Student: The target is a DUF2750 domain-containing protein from Acinetobacter.

Target sequence: MENQSKQNQQEQFEFGILVLKHERPLFEENYVNMGGRMDFLKWSECSDGTGSYQPDWTAIGEADIDDPHFDDQIQEHAEHVTGCLQSWLECAKSKAIPEGYYLMPMQPSLEMLQKAEQEFNDLDIEDIQDRIVFAHQAMIQALIQSA

Starting minibinder: MSREERIFENPDGPYLLLNKEEMSIFDELRKKMFEKYLKKHGEKVSAEIIEKFYKTIIEAILAYIENGPEALFFYFFLFS

Co-folded model of the target and the binder:
Amino acid sequence: MENQSKQNQQEQFEFGILVLKHERPLFEENYVNMGGRMDFLKWSECSDGTGSYQPDWTAIGEADIDDPHFDDQIQEHAEHVTGCLQSWLECAKSKAIPEGYYLMPMQPSLEMLQKAEQEFNDLDIEDIQDRIVFAHQAMIQALIQSA
Amino acid sequence: MSREERIFENPDGPYLLLNKEEMSIFDELRKKMFEKYLKKHGEKVSAEIIEKFYKTIIEAILAYIENGPEALFFYFFLFS
């Protein structure tokens, strides 16, 4: 019972990361097409696959912008665009994936396969069933981290 | 849901939408394939074999979605 609830929470998080990976390019294209500005922003990814838009300080420095309020303005804009993305993702999740469903790639990536191979073959795990499970978990972890 | 409604296009390729039952079938077939392979071939599994098993399971799930439970009989029989 308790393990099922924790597994469902992890699966929902993993689903959210896959939706983010799929949707972010579509969001950006739509945002720019509607007149939104993505100038001087970059996507900053956390280790768990989540992230946010941040000012691209290298590009800002190269542009030599002569506005004493620009740093504050671009920071506020980055936060605004991140919020727009979150709204976009909530809409996409509500339309695309019914509750209780899982999203799996139809073709596993080379990284997924290599991680599964490494985990299965390099572990000092006595139980063959545990090795099968751990190899699968390593493959799924690779999927999440490549987002 | 039809087969087409289960497939989500993504920049890195298509993804398949599975319900709980289908995920359980995925897990069961995976365990049977690895067990049978290891009985016949020893202790190690290559990335190529892992890929073959994964893709075969995806094909089995798609057949189940389209044709129902009798479509799985062949796959479970083959690896039992």
């Amino acid at each position: 019972m308790e393990n099922q609830s924790k597994q469902n929470q992890q699966e929902q998080f993993e689903f959210g990361i896959l939706v983010l990976k799929h949707e972010r390019p579509l969001f950006e294209e739509n945002y720019v097409n509607m007149g939104g500005r993505m100038d001087f922003l970059k996507w900053s990814e956390c280790s768990d696959g989540t992230g946010s838009y941040q000012p691209d300080w290298t590009a800002i420095g190269e542009a030599d912008i002569d506005d004493p309020h620009f740093d504050d303005q671009i920071q506020e804009h980055a936060e605004h665009v991140t919020g727009c993305l979150q709204s976009w993702l909530e809409c996409a999740k509500s339309k695309a994936i019914p509750e209780g469903y899982y999203l799996m790639p139809m073709q596993p990536s080379l990284e997924m396969l290599q991680k599964a191979e490494q985990e299965f073959n390099d572990l000092d795990i006595e139980d063959i069933q545990d090795r099968i499970v751990f190899a699968h978990q390593a493959m799924i972890q690779a999927l999440i981290q490549s987002a | 849901m039809s087969r087409e409604e289960r497939i989500f296009e993504n920049p890195d390729g298509p993804y398949l939408l599975l319900n709980k039952e289908e995920m359980s079938i995925f897990d069961e077939l995976r365990k049977k394939m690895f067990e049978k392979y290891l009985k016949k071939h020893g202790e190690k599994v290559s990335a190529e074999i892992i890929e073959k098993f994964y893709k075969t399971i995806i094909e089995a799930i798609l057949a189940y979605i389209e044709n129902g439970p009798e479509a799985l009989f062949f796959y479970f029989f083959l690896f039992s």

All structures and outcomes here are predictions, untested by experiment.

What does Y to H at binder position 54 do?

Tutor: Y54, in the second helix, touches the target's M104, P105, P108 and M139 and hydrogen bonds to the P105 backbone. The substitution is predicted to be neutral. Histidine loses the side contacts with P105 and M139 but keeps the hydrogen bond, which may suffice here. The starting design remains the current lead.

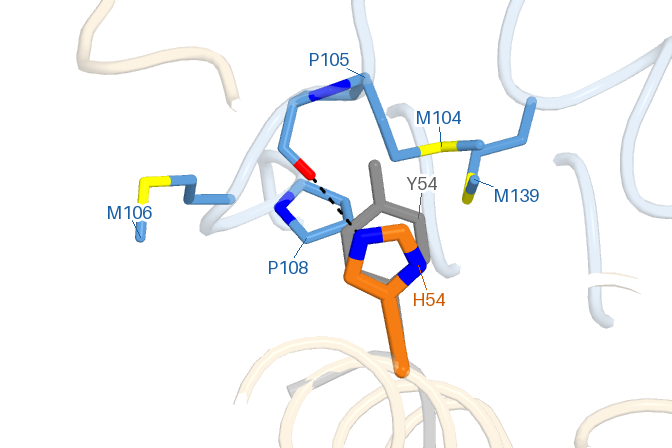
Y to H at position 54 near target M104, P105, P108 and M139, with the old side chain gray, the new one orange and the target blue. Throughout, dashed lines are the polar contacts of just the one model drawn; the text follows the consensus of the predictions, so the two can differ.

Student: What about N to L at position 19?

Tutor: This loop residue rests against the target's Y101. The variant ranks about level and is not kept. Leucine touches the same ring, so the contact seems indifferent to polarity.

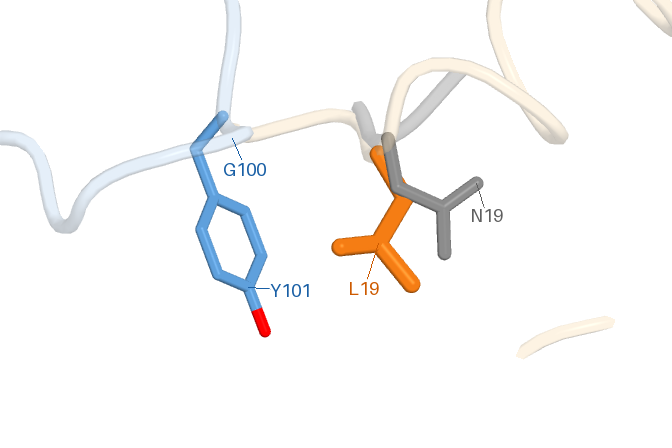
N to L at position 19, beside target G100 and Y101.

Student: And L to I at position 16?

Tutor: L16, in the second strand, pairs its backbone with target M104 and touches M106. The modelled interaction is essentially unchanged, so the lead stays. Isoleucine suits strands and preserves the pairing, adding side contact with M104.

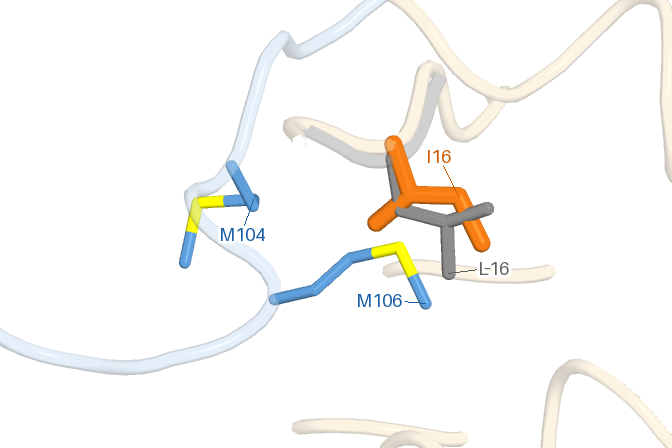
L to I at position 16, overlaid near target M104 and M106.

Student: How do N to D at position 10 and A to F at position 47 fare together?

Tutor: N10 touches target H22, while A47, in the second helix, meets L113 and E117 and bonds to E117 through its backbone. The pair is predicted to be neutral and is left behind. F47 also reaches target L110, but D10 has no stable partner, so a gain and a loss may cancel.

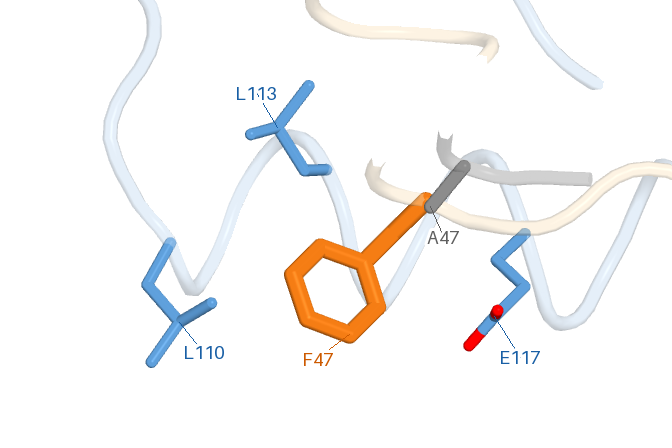
A to F at position 47, with target L110, L113 and E117.

Student: What happens with F to V at position 34?

Tutor: F34, in the first helix, lies against the target's F120 and I132. The variant ranks lower and is dropped. Valine still touches both, but probably covers this hydrophobic patch less fully.

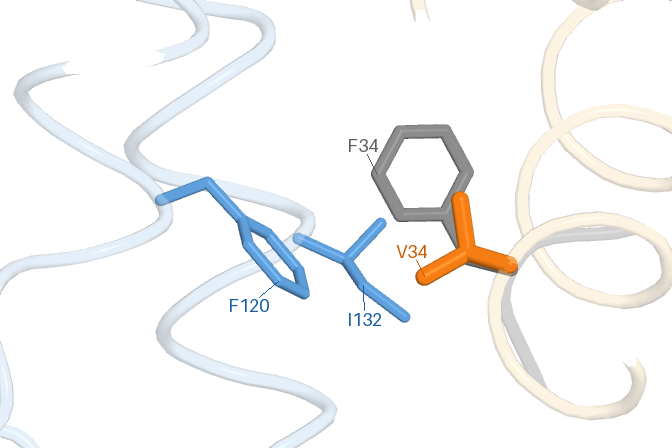
F to V at position 34, beside target F120 and I132.

Student: Suppose we combine K to L at position 31 with Y to G at position 54?

Tutor: K31 only grazes target Q129 and I132, whereas Y54 sits among M104, P105, P108 and M139. The modelled interaction gets much weaker, and the pair is discarded. The binder cannot be placed reliably. Glycine removes the ring and tends to destabilize helices, making it the likelier cause, though this step cannot separate the two.

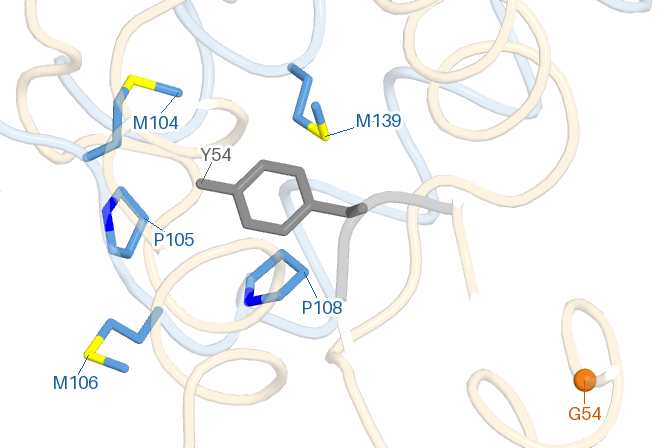
Y to G at position 54, laid onto the earlier pose near target M104, P105, P108 and M139.

Student: What of L to W at position 16 with K to R at position 44?

Tutor: L16 pairs with target M104 and touches M106, and the loop residue K44 touches N121. The ranking hardly moves, and neither is kept. Both replacements retain those contacts, suggesting that position 16 has room for bulk while its backbone stays paired.

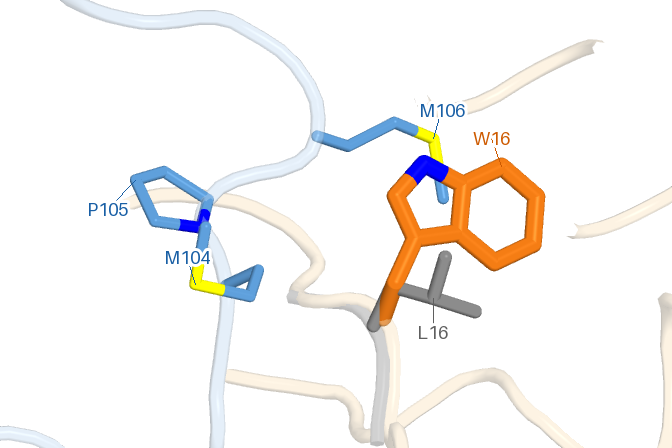
L to W at position 16, with target M104, P105 and M106.

Student: How about I to W at position 7?

Tutor: I7, in the first strand, leans on target M106. This substitution is predicted to be deleterious, so the lead holds. Tryptophan finds no lasting contact, perhaps because its broad ring cannot fit where the compact isoleucine does.

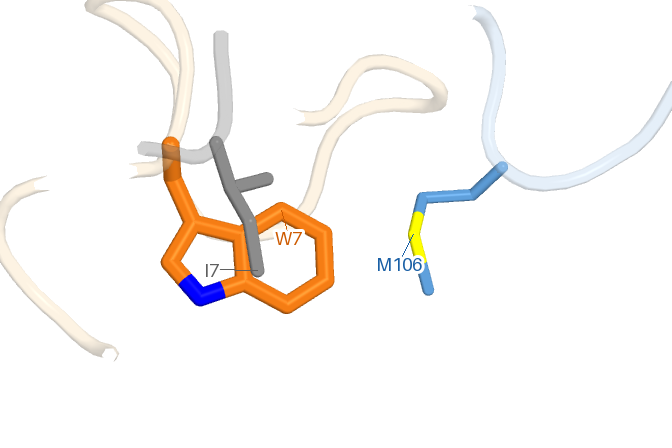
I to W at position 7, beside target M106.

Student: And Y to L at position 15?

Tutor: Y15, in the second strand, touches target L103, M104, P105 and L143. The result is a predicted tie, leaving the lead in place. Leucine keeps only L103 and P105, while binder D12 gains a hydrogen bond to target S146. The ring's extra reach appears dispensable.

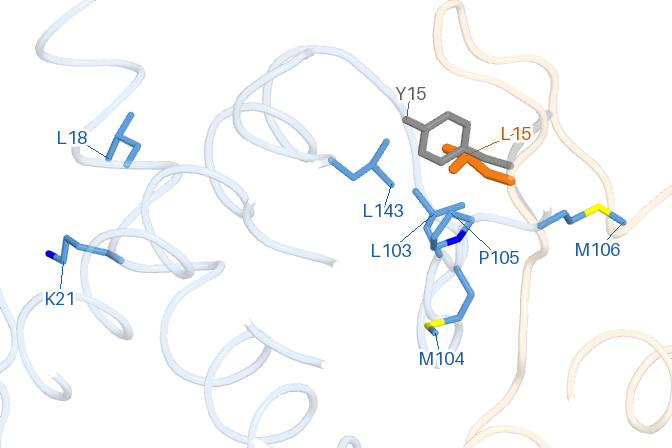
Y to L at position 15, with target residues including L103, M104, P105 and L143.

Student: What comes of L to F at position 16 plus L to K at position 18?

Tutor: Their backbones pair with target M104 and Y102 respectively, and L18 also touches M104. The design ranks lower and is set aside. The binder shifts and both pairings vanish, leaving F16 against target P98 and K18 without a steady partner. Since position 16 tolerates tryptophan, I suspect the charged lysine, though it is not tested alone.

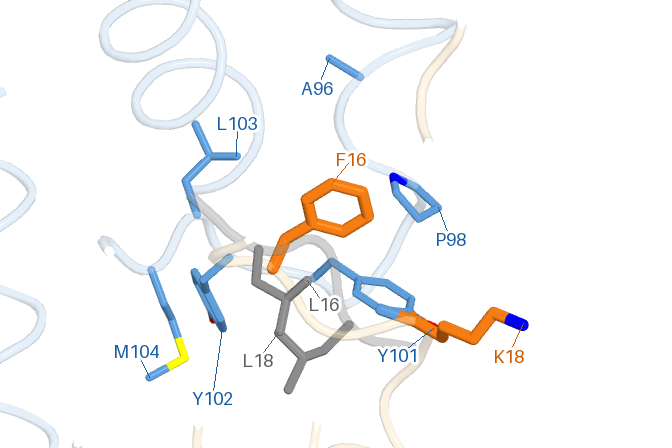
L to F at position 16 and L to K at position 18, overlaid near target P98, Y102 and M104.

Student: What about M to F at position 23 with E to P at position 51?

Tutor: M23, in the first helix, touches target Y102. E51, in the second, hydrogen bonds to Q107 and touches L113. The pair is predicted to be strongly deleterious and is dropped. No trustworthy binding arrangement emerges. Proline could disrupt the helix as well as remove the hydrogen bond, but crowding by phenylalanine may contribute.

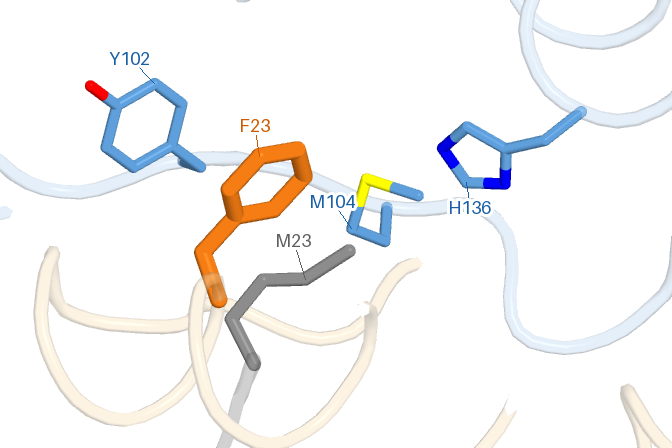
M to F at position 23, near target Y102, M104 and H136.

Student: And E to P at position 43 with A to Q at position 47?

Tutor: The loop residue E43 bonds through its backbone to target R131, and A47 meets L113 and E117. The modelled interaction gets stronger, and this becomes the current lead. P43 keeps the R131 bond, while Q47 hydrogen bonds to E117 and extends to Q114. Proline may stiffen the loop and glutamine may suit that polar surface, but neither can be credited alone.

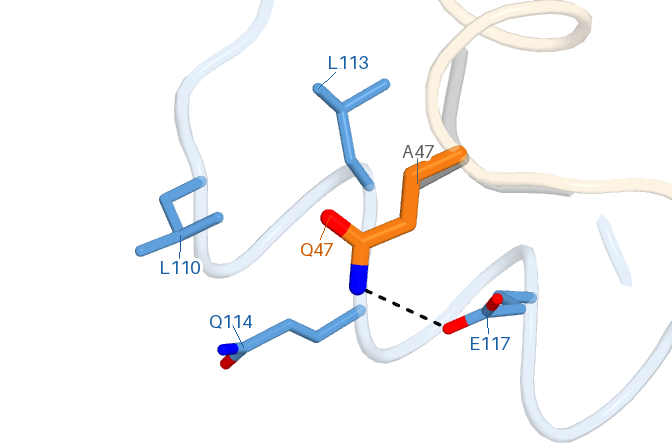
A to Q at position 47, overlaid near target L113, Q114 and E117.

Student: From there, what do R to H at position 30 and L to Y at position 38 do?

Tutor: Both are in the first helix. R30 hydrogen bonds to target H136 and the I132 backbone, and L38 touches F120, I128 and I132. The variant ranks about the same and is not adopted. H30 reaches F120 and Y38 bonds to its backbone, but the bonds from position 30 to H136 and from P43 to R131 disappear, possibly evening things out.

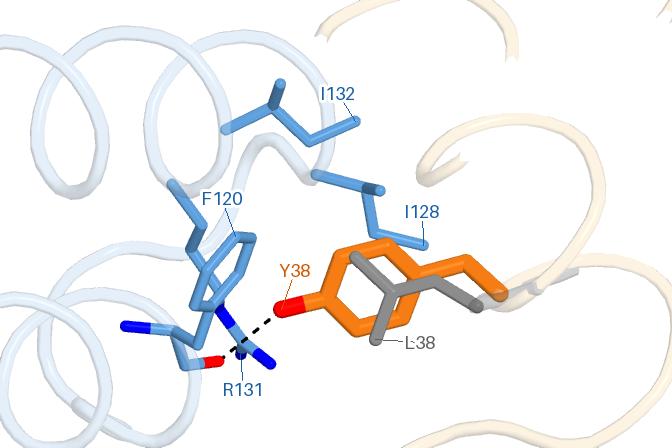
L to Y at position 38, overlaid near target F120, I128 and I132.

Student: How does V to A at position 45 fare?

Tutor: This loop residue touches target F120 and bonds through its backbone to N121. The modelled interaction gets weaker, so valine stays. Alanine still meets F120 but loses the hydrogen bond, suggesting that valine's bulk holds the loop in position.

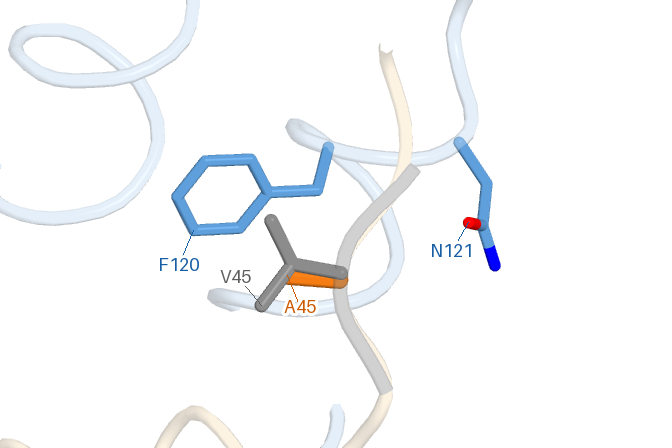
V to A at position 45, with target F120 and N121.

Student: What about R to F at position 30?

Tutor: R30 lies against target H136, bonding to it and to the I132 backbone. The substitution is predicted to be beneficial and joins the current lead. F30 gives up those bonds and nestles among target F120, I132, H136 and M139, while binder F26 gains M104 and M139. This largely hydrophobic site seems to suit a nonpolar ring better than arginine or the smaller, polar histidine.

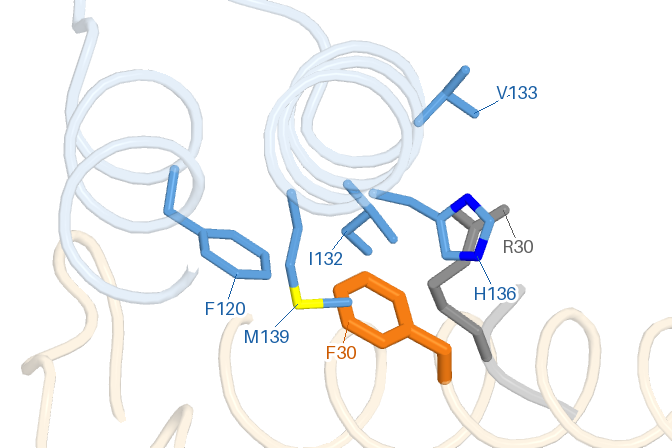
R to F at position 30, among target F120, I132, H136 and M139.

Student: And D to N at position 27 with K to L at position 31?

Tutor: In the first helix, D27 hydrogen bonds to target H136 and K31 touches I132. The prediction is neutral, and the lead stands. N27 keeps the bond and L31 adds Q129, so neither charge seems essential. Tolerance of L31 also points toward glycine at position 54 as the trouble in that earlier pair.

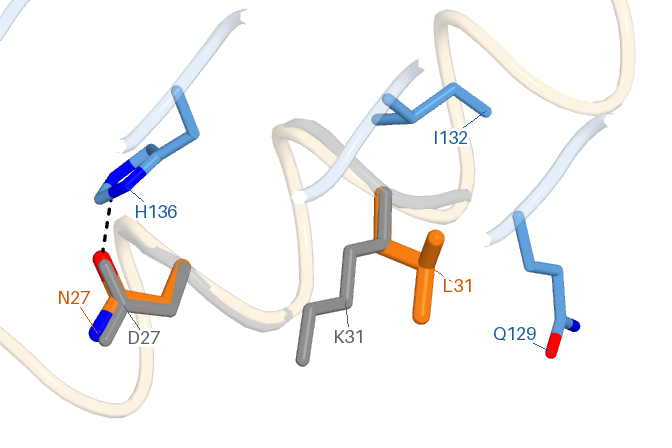
D to N at position 27 and K to L at position 31, overlaid near target Q129, I132 and H136.

Student: What does Y to H at position 54 do in this lead?

Tutor: Y54 now touches target M112 as well as M104, P105, P108 and M139. The variant ranks lower, so tyrosine stays. Histidine retains the P105 backbone bond but loses side contacts with P105, M112 and M139, and binder F26 loses M139 too. The same substitution is neutral in the starting design, so the larger ring may matter more once the surrounding hydrophobic cluster is fuller.

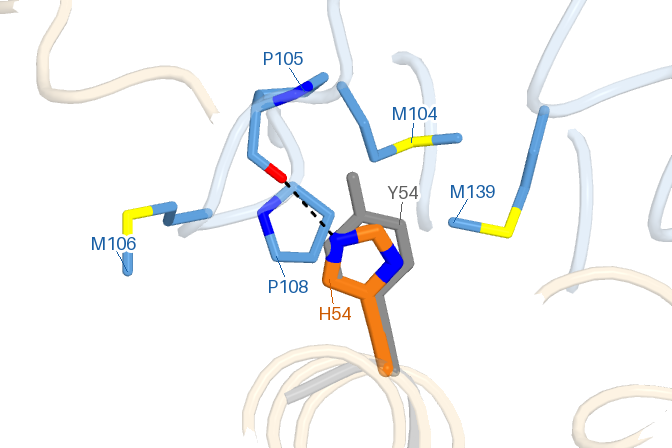
Y to H at position 54, overlaid near target M104, P105, P108 and M139.

Student: Which design is best overall?

Tutor: The one carrying R to F at position 30, E to P at position 43 and A to Q at position 47. It ranks far higher than the start, with a confidently predicted interface.

Final sequence: MSREERIFENPDGPYLLLNKEEMSIFDELFKKMFEKYLKKHGPKVSQEIIEKFYKTIIEAILAYIENGPEALFFYFFLFS

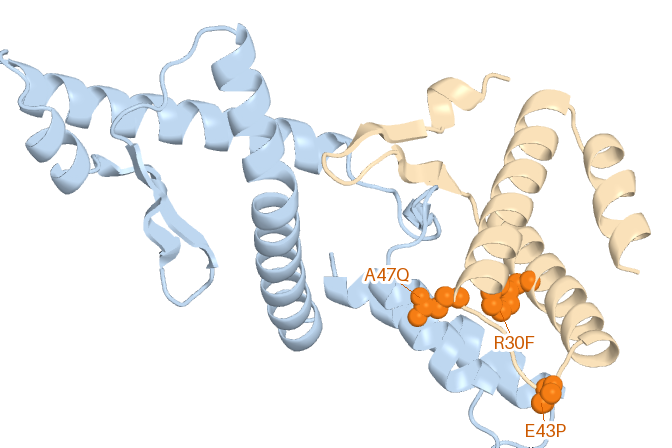
The final complex, with the target pale blue, the binder pale orange and the substituted side chains as orange spheres.

Student: So what does this target want from a binder?

Tutor: The predictions favor a strand whose backbone pairs with target Y102, M104 and M106 through binder positions 18, 16 and 14. Position 16 accepts varied hydrophobic side chains, 18 is safest as leucine, and 7 prefers isoleucine to tryptophan.

They also favor aromatic rings at binder positions 30, 34 and 54, covering the hydrophobic surface around target M104, F120, I132 and M139. Valine at 45 appears to anchor the loop at F120 and N121, and proline at 43 with glutamine at 47 is favored as a pair. Positions 15, 19, 27, 31 and 44 look more forgiving.

The models argue against shrinking 34, 45 or 54 and, less certainly, against a charge at 18 or glycine or proline within the second helix.